# A nanobody meets a DUF5678 domain

A tryptophan sits on a strand of our target, a DUF5678 domain-containing protein from Acidobacteriota. With a tyrosine, a glycine, a lysine and a valine, it forms a largely nonpolar patch facing the nanobody's CDR3 loop.

Target: MASADVDRIIEEARRLPPDDKRRLREALDREEQAKVQPSDRAVDLSRELRWIEEHRSEYAGQWVAVRGDRLLSNGPNGKEVYEAARAAGDESPFVTRIEPTDDLPFGGW

Starting nanobody: QVQLQESGGGLVQAGGSLRLSCAASGSVSSNDIMGWYRQAPGKQREFVAISVRGQTAYAGSVKGRFTISRDNAKNTVYLQMNSLEPEDTAVYYCNVEVEFESYWGQGTQVTVSA

Predicted starting complex, target first:
């Protein structure tokens, strides 16, 4: 019953223009964020970003998952890095790519 | 695929201000990472500012002078640069990370004269 309704909704969403798909995604994200958590606060990333700056040369060109001043996982594939950090118990790790230090990204220059 | 277009760079005297814009096309949402980096002649590219999950962070050298903001309805990120110094002279690049892919703009030149 609910599965059949969801399947129908998914099919209709596939036909949306890109802008409308983006609006739908944002609306769903807002609904999720509107759920109130008594201790929910804005996430402070200053420890993570400091760690990244201190280790740029070591992990240049890799994705990293970081919590506070700890590296949870790293590697060439961002999704695998994210999933490894989740498997280690971090429900919402900060995952980002550390850019190479000596060259510009492909297609940029 | 995400395409990025920076604008707002230029020549400004020290102490002045500029506002950079980066419009993103494609499937970018408010939860995706958007940020600014810069590269001065003869130096490595360095982090400037990031906006993610309603949070912002800045490199120490620009904290208090630069402000990142985004307009999710226009899929655009901004960098307001105040109290500019000659050391801020660089090509400024917009960066977006969507679905564990990293996308970059072409860069916009900012030149701060003494």
């Amino acid at each position: 019953m609910a599965s059949a309704d969801v399947d129908r909704i998914i099919e209709e969403a596939r036909r949306l223009p890109p802008d409308d798909k983006r609006r739908l995604r944002e609306a769903l994200d807002r609904e999720e964020q509107a759920k109130v958590q008594p201790s929910d606060r804005a996430v402070d990333l200053s420890r993570e970003l400091r760690w990244i700056e201190e280790h740029r040369s070591e992990y240049a060109g890799q994705w990293v998952a970081v919590r506070g001043d700890r590296l949870l996982s790293n590697g060439p594939n961002g999704k695998e890095v994210y999933e490894a950090a989740r498997a280690a118990g971090d429900e919402s790790p900060f995952v980002t790519r550390i850019e190479p230090t000596d060259d510009l990204p492909f297609g940029g220059w | 695929q995400v395409q990025l277009q920076e604008s707002g760079g230029g020549l400004v005297q020290a102490g002045g201000s500029l506002r950079l814009s980066c419009a993103a096309s494609g499937s970018v949402s408010s939860n995706d990472i958007m940020g600014w980096y810069r590269q001065a002649p003869g130096k490595q590219r360095e982090f400037v500012a990031i906006s993610v999950r309603g949070q912002t962070a800045y490199a120490g050298s620009v904290k208090g002078r630069f402000t990142i903001s985004r307009d999710n309805a226009k899929n655009t990120v901004y960098l307001q640069m105040n109290s500019l110094e000659p050391e801020d002279t660089a090509v400024y690049y917009c960066n977006v990370e969507v679905e564990f892919e990293s996308y970059w703009g072409q860069g916009t030149q900012v030149t701060v004269s003494a």

Nothing here is measured: every structure and every effect on binding is a computed prediction. Numbering runs sequentially along each chain, without an antibody scheme. Each design makes substitutions in the template, the best binder so far, and is compared with it. The template changes only where stated.

## Design 1: p.Val28Tyr, p.Ile33Ser, p.Phe100Lys

Problem: What happens when two CDR1 substitutions accompany a lysine in CDR3?

Solution: The design ranks far lower, with no reliable pose. In the template, binder Val28 and Ile33 only graze the target, while Phe100 nestles against target Trp63, Gly78, Lys79, Tyr82 and Val95. Losing that ring is the likeliest cause, though the substitutions cannot be separated here.

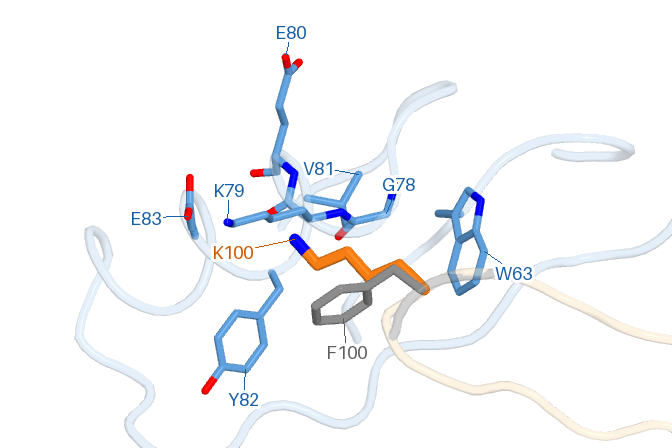
p.Phe100Lys overlaid on the earlier pose near target Trp63 and Tyr82, with the old side chain gray, the new orange and the target blue. In every panel, a dashed line is a polar contact in that particular model; the text counts only contacts that most of the models share.

## Design 2: p.Arg53Tyr, p.Gln55Ser, p.Glu99Arg

Problem: How do two CDR2 substitutions fare alongside a CDR3 charge reversal?

Solution: The ranking is about level. Binder Tyr53 rests on target Val43, and the backbone hydrogen bond from binder position 55 moves from target Val43 to Leu45. Binder Arg99 finds no steady partner. The pose shifts and CDR1 loses contacts with target Arg25 and Gln33, so gains and losses may cancel.

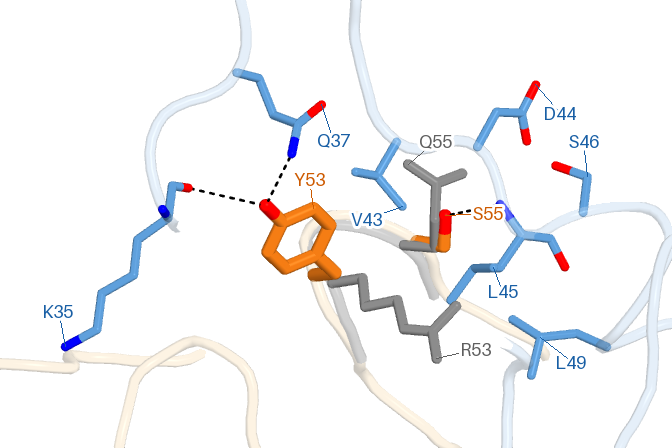
p.Gln55Ser and p.Arg53Tyr near target Val43 and Leu45, with the old binder overlaid on the new pose.

## Design 3: p.Gln55Ser, p.Glu97Gln, p.Glu99Arg

Problem: What if serine in CDR2 joins the replacement of both CDR3 glutamates?

Solution: This design ranks higher and becomes the template. Binder Ser55 hydrogen-bonds to the backbone of both target Val43 and Leu45. Binder Gln97 keeps the glutamate's bonds to target Thr96 and Arg97 and adds one to target Glu99. Shedding negative charge plausibly suits this acidic neighborhood, but no single substitution can take the credit.

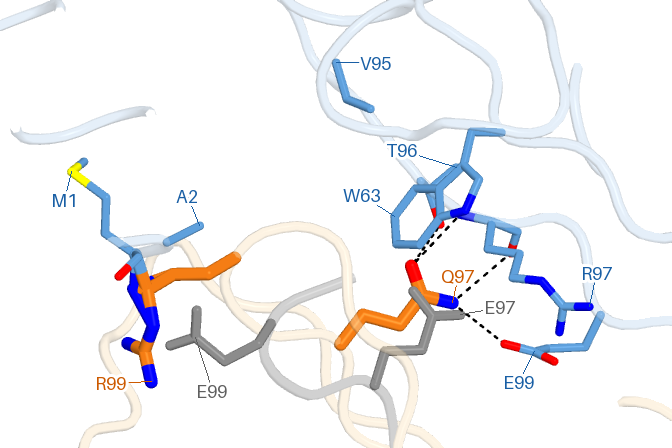
p.Glu97Gln and p.Glu99Arg with target Trp63, Thr96, Arg97 and Glu99.

## Design 4: p.Ala57Ser

Problem: Does adding one hydroxyl to CDR2 matter?

Solution: The result is expected to be a stronger binder, and Ser57 joins the template. Alanine and serine both lie against target Leu49. The pose shifts, but the contacts do not explain the gain.

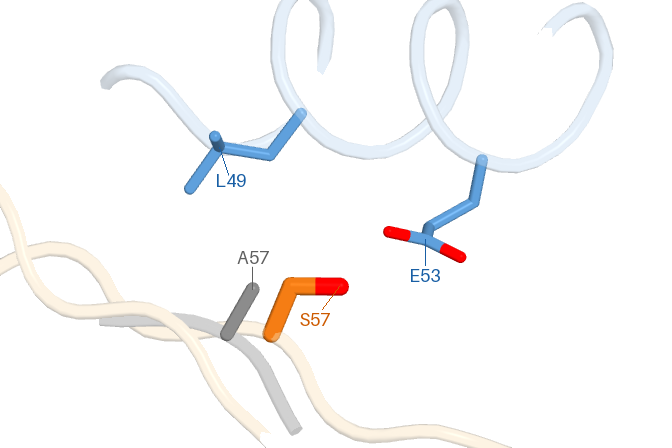
p.Ala57Ser beside target Leu49 and Glu53.

## Design 5: p.Ser29Gly, p.Thr56Gly, p.Phe100Tyr

Problem: What do glycines in CDR1 and CDR2 do, together with a CDR3 tyrosine?

Solution: The design ranks lower. Binder Tyr100 still meets target Gly78, Lys79 and Tyr82 but loses Trp63 and Val95, and binder Gly29 gives up target Gln33. The hydroxyl may fit poorly, or the glycines may loosen their loops.

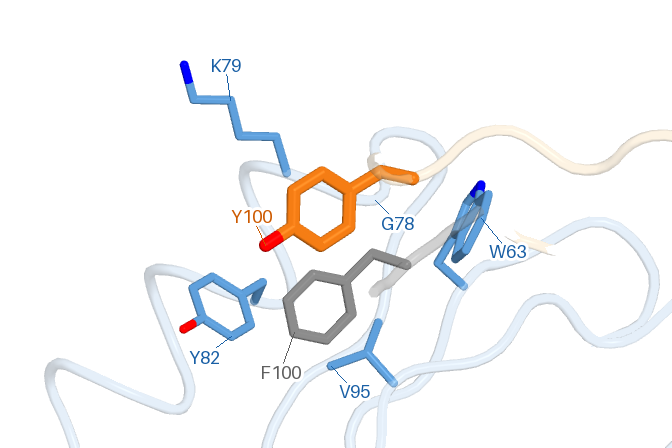
p.Phe100Tyr among target Trp63, Gly78, Lys79, Tyr82 and Val95.

## Design 6: p.Phe100Lys

Problem: What does the CDR3 lysine do alone?

Solution: It is expected to make a much weaker binder, and the model cannot place it with confidence. This substitution is therefore enough to undo the predicted complex. A flexible, charged chain probably cannot replace a flat ring against target Trp63 and Tyr82, especially beside the positive Lys79.

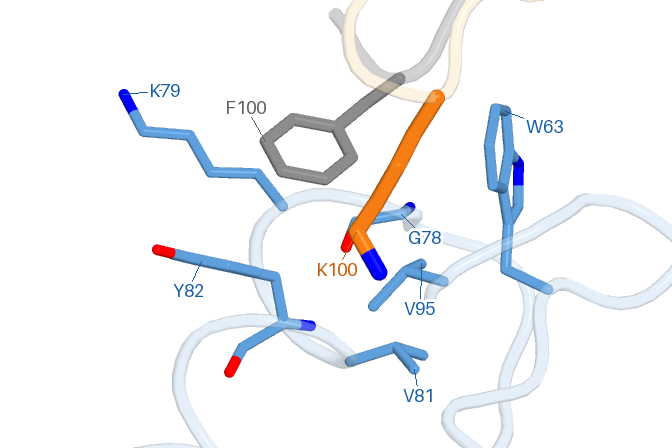
p.Phe100Lys overlaid on the earlier pose, near target Trp63, Lys79 and Tyr82.

## Design 7: p.Val28Asn, p.Ser29Asn, p.Asn95Gly

Problem: How do two CDR1 asparagines combine with a glycine at the base of CDR3?

Solution: Together they rank lower. Neither new asparagine holds a target contact, and binder Gly95 loses the old side chain's contact with target Glu99. As the pose shifts, binder Arg45 gains a salt bridge to that glutamate but loses its backbone bond with target Thr101. Glycine may make the loop's base too flexible.

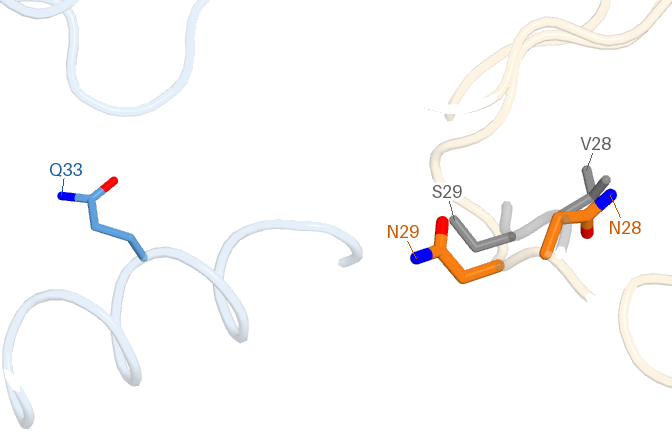
p.Ser29Asn and p.Val28Asn near target Gln33.

## Design 8: p.Val52Arg

Problem: What follows from exchanging a CDR2 valine for arginine?

Solution: The ranking drops sharply, and no dependable pose emerges. Binder Val52 sits among target Leu45, Leu49 and Phe94. This hydrophobic cluster probably offers neither room for arginine nor a partner for its charge.

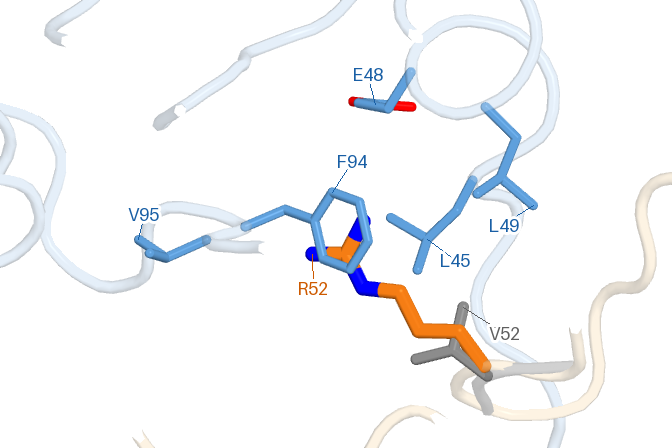
p.Val52Arg overlaid on the earlier pose, near target Leu45, Leu49 and Phe94.

## Design 9: p.Ser29Asn

Problem: What does this CDR1 asparagine do by itself?

Solution: The ranking hardly moves. Binder Ser29's contact with target Gln33 disappears, as does the bond between binder Arg45 and target Thr101. Design 7's decline therefore seems to involve its other substitutions.

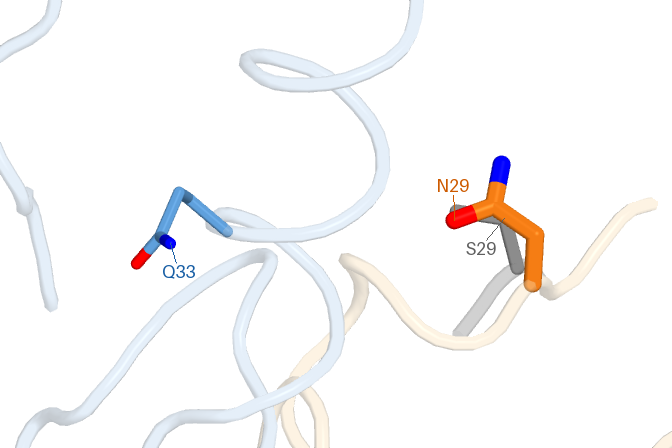
p.Ser29Asn near target Gln33.

## Design 10: p.Asn31Leu

Problem: Does a hydrophobic side chain in CDR1 make a difference?

Solution: Predicted binding is essentially unchanged. Binder Asn31 leans on target Gln37, whereas leucine makes no lasting contact, suggesting that this edge contributes little.

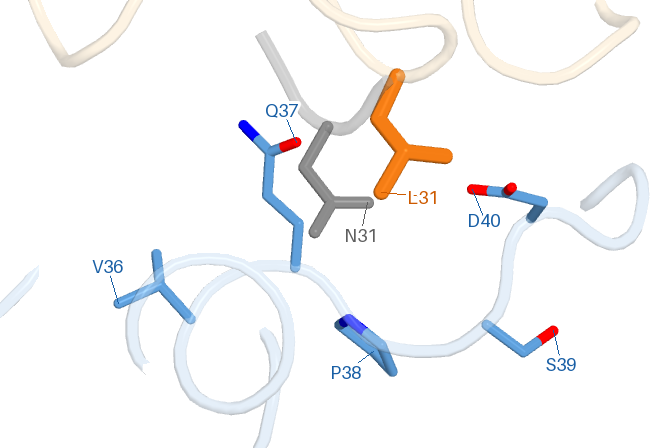
p.Asn31Leu beside the target stretch from Val36 to Asp40.

## Design 11: p.Ser102Val

Problem: How does valine compare with serine late in CDR3?

Solution: Valine ranks higher and is carried into the template. Binder Ser102 hydrogen-bonds to target Glu99, while Val102 instead lies against target Trp63 and Arg97. Binder Gln97 also settles onto Trp63 and bonds to the backbone of target Val95. Covering more of the tryptophan apparently outweighs the lost polar contacts.

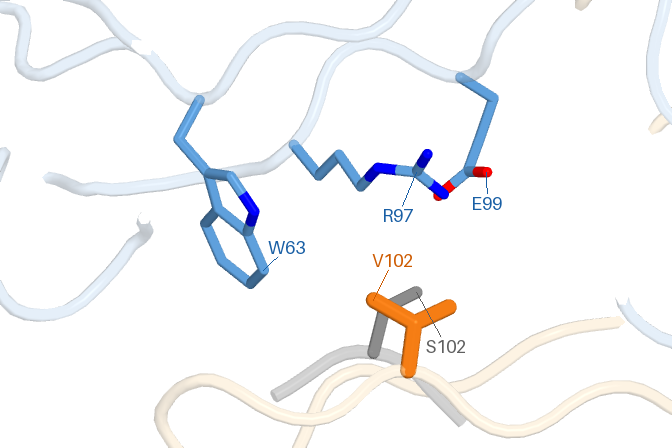
p.Ser102Val with target Trp63, Arg97 and Glu99.

## Design 12: p.Arg99Asn

Problem: What if the CDR3 arginine becomes shorter and neutral?

Solution: A weaker binder is expected. Neither side chain does more than brush the target, but the pose shifts and binder Gln97 loses target Trp63 and Val95. The arginine may help indirectly, through charge or loop shape.

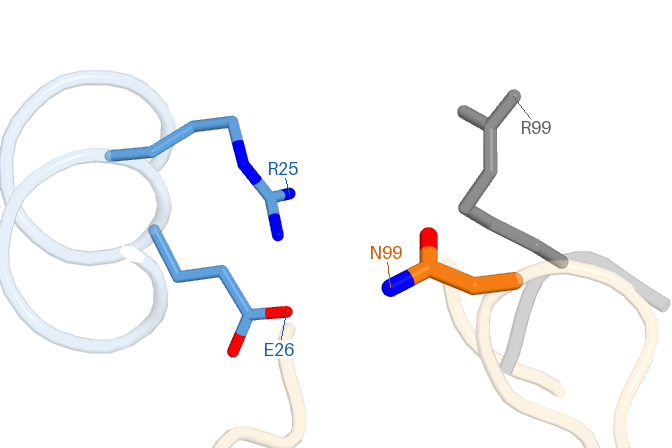
p.Arg99Asn near target Arg25 and Glu26, with the old binder overlaid on the new pose.

## Design 13: p.Ile50Tyr, p.Ser55Phe, p.Asn95Tyr

Problem: What comes of adding three aromatic rings across CDR2 and CDR3?

Solution: The combination ranks lower. Binder Tyr95 gains contact with target Glu99, but Tyr50 only skims target Leu49, where isoleucine rested. Binder Phe55 reaches target Val43 and Asp44, without serine's backbone bond to Leu45. Binder Val52 also leaves Leu49, so added bulk may be displacing CDR2.

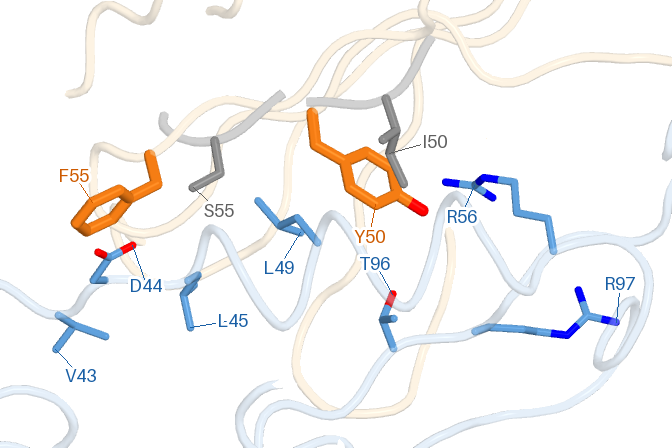
p.Ser55Phe and p.Ile50Tyr near target Val43, Asp44, Leu45 and Leu49.

## Design 14: p.Ser55Tyr, p.Tyr58Arg, p.Phe100Trp

Problem: How do tyrosine and arginine in CDR2 fare with tryptophan in CDR3?

Solution: This one is expected to be a weaker binder. Binder Trp100 keeps all of phenylalanine's partners, and position 58 still scarcely reaches target Glu53. Binder Tyr55 bonds to the backbone of target Val43 instead of Leu45. That switch might matter, but the contacts give no clear cause.

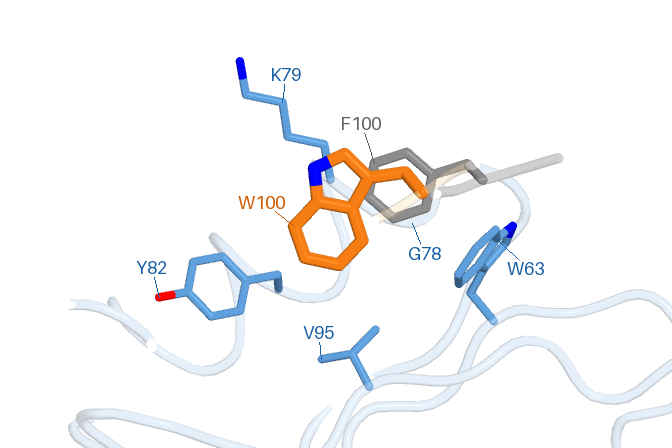
p.Phe100Trp among target Trp63, Gly78, Lys79, Tyr82 and Val95.

## Design 15: p.Arg53Asn, p.Arg99Phe, p.Val102Tyr

Problem: What happens when two loop arginines go and the CDR3 valine becomes tyrosine?

Solution: The design ranks much lower. Binder Tyr102 keeps target Arg97 but loses Trp63, and binder Phe100 loses target Val95. Binder Asn53 and Phe99 offer little contact. Disturbed CDR3 packing and less positive charge could both contribute.

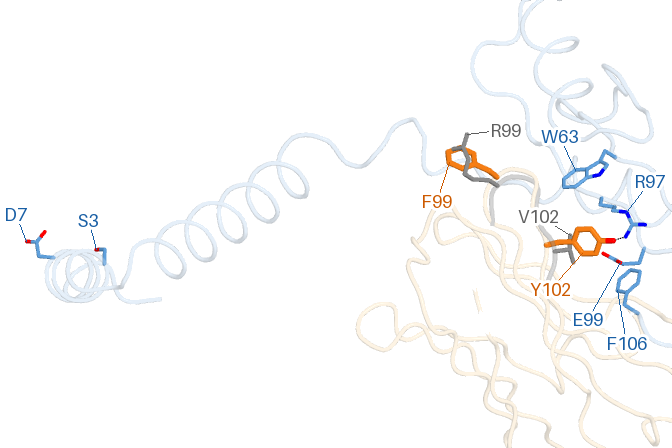
p.Val102Tyr and p.Arg99Phe near target Trp63, Arg97 and Glu99.

## Design 16: p.Ser29Arg, p.Asn31Ser, p.Arg53Tyr

Problem: What do two CDR1 substitutions do alongside a CDR2 tyrosine?

Solution: They rank higher, and all three enter the template. Binder Tyr53 lies against target Val43 and Leu45, which arginine only grazed, while binder positions 29 and 31 have no steady contact before or after. The ring is the visible change, but it is never tested alone, and design 2 includes it without a net gain.

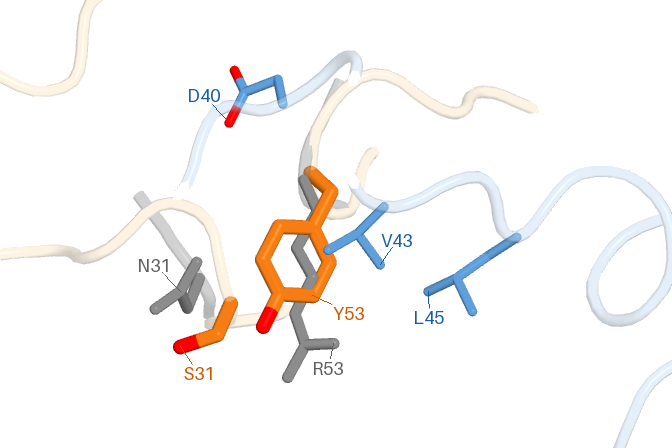
p.Arg53Tyr and p.Asn31Ser near target Asp40, Val43 and Leu45.

## Design 17: p.Ser55Tyr

Problem: What does tyrosine do alone at this CDR2 position?

Solution: It is expected to give a far weaker binder. Binder Tyr55 spreads over target Val43, Asp44 and Leu45, but again trades serine's backbone bond to Leu45 for one to Val43. Broader contact does not help, perhaps because the ring crowds a spot already shared with binder Tyr53.

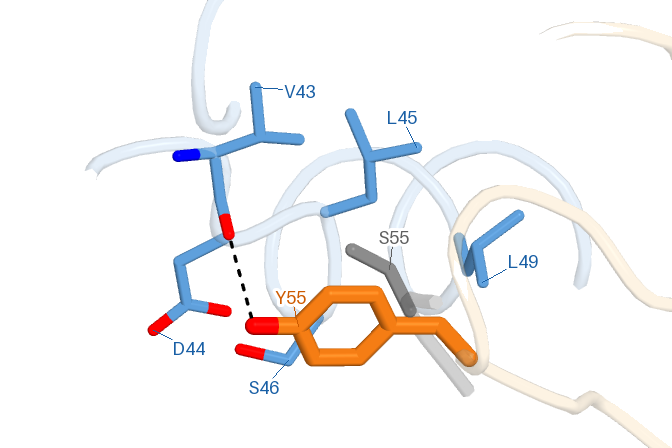
p.Ser55Tyr beside target Val43, Asp44 and Leu45.

## The resulting nanobody

Design 16 is the best overall, ranking far higher than the start, with a confidently predicted interface. It carries p.Ser29Arg, p.Asn31Ser, p.Arg53Tyr, p.Gln55Ser, p.Ala57Ser, p.Glu97Gln, p.Glu99Arg and p.Ser102Val.

Final sequence: QVQLQESGGGLVQAGGSLRLSCAASGSVRSSDIMGWYRQAPGKQREFVAISVYGSTSYAGSVKGRFTISRDNAKNTVYLQMNSLEPEDTAVYYCNVQVRFEVYWGQGTQVTVSA

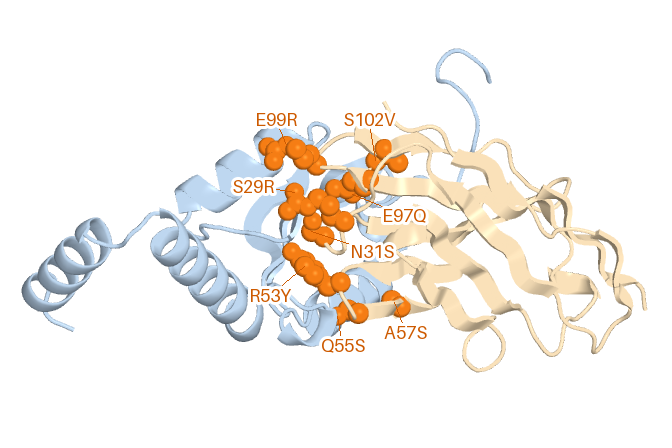
The final complex, with the target pale blue, the binder pale orange and substituted side chains as orange spheres.

## What this target wants

The predictions favor covering two hydrophobic patches. Around target Trp63 and Tyr82, they favor phenylalanine at binder position 100 and a compact valine at 102, with Gln97 hydrogen-bonding along target Val95 to Arg97. Binder Arg99 is preferred to asparagine despite little direct contact.

Around target Leu45, Leu49 and Phe94, they favor modest hydrophobic side chains, binder Ile50 and Val52, with Tyr53 over target Val43. Small serines suit binder positions 55 and 57, the former bonding to the Leu45 backbone. Binder Arg45, in the framework, adds a backbone bond to target Thr101 and a salt bridge to Asp103, while binder positions 29 and 31 appear tolerant.

Above all, the predictions argue against long, positively charged side chains at binder positions 52 and 100, and against a bulky ring at 55.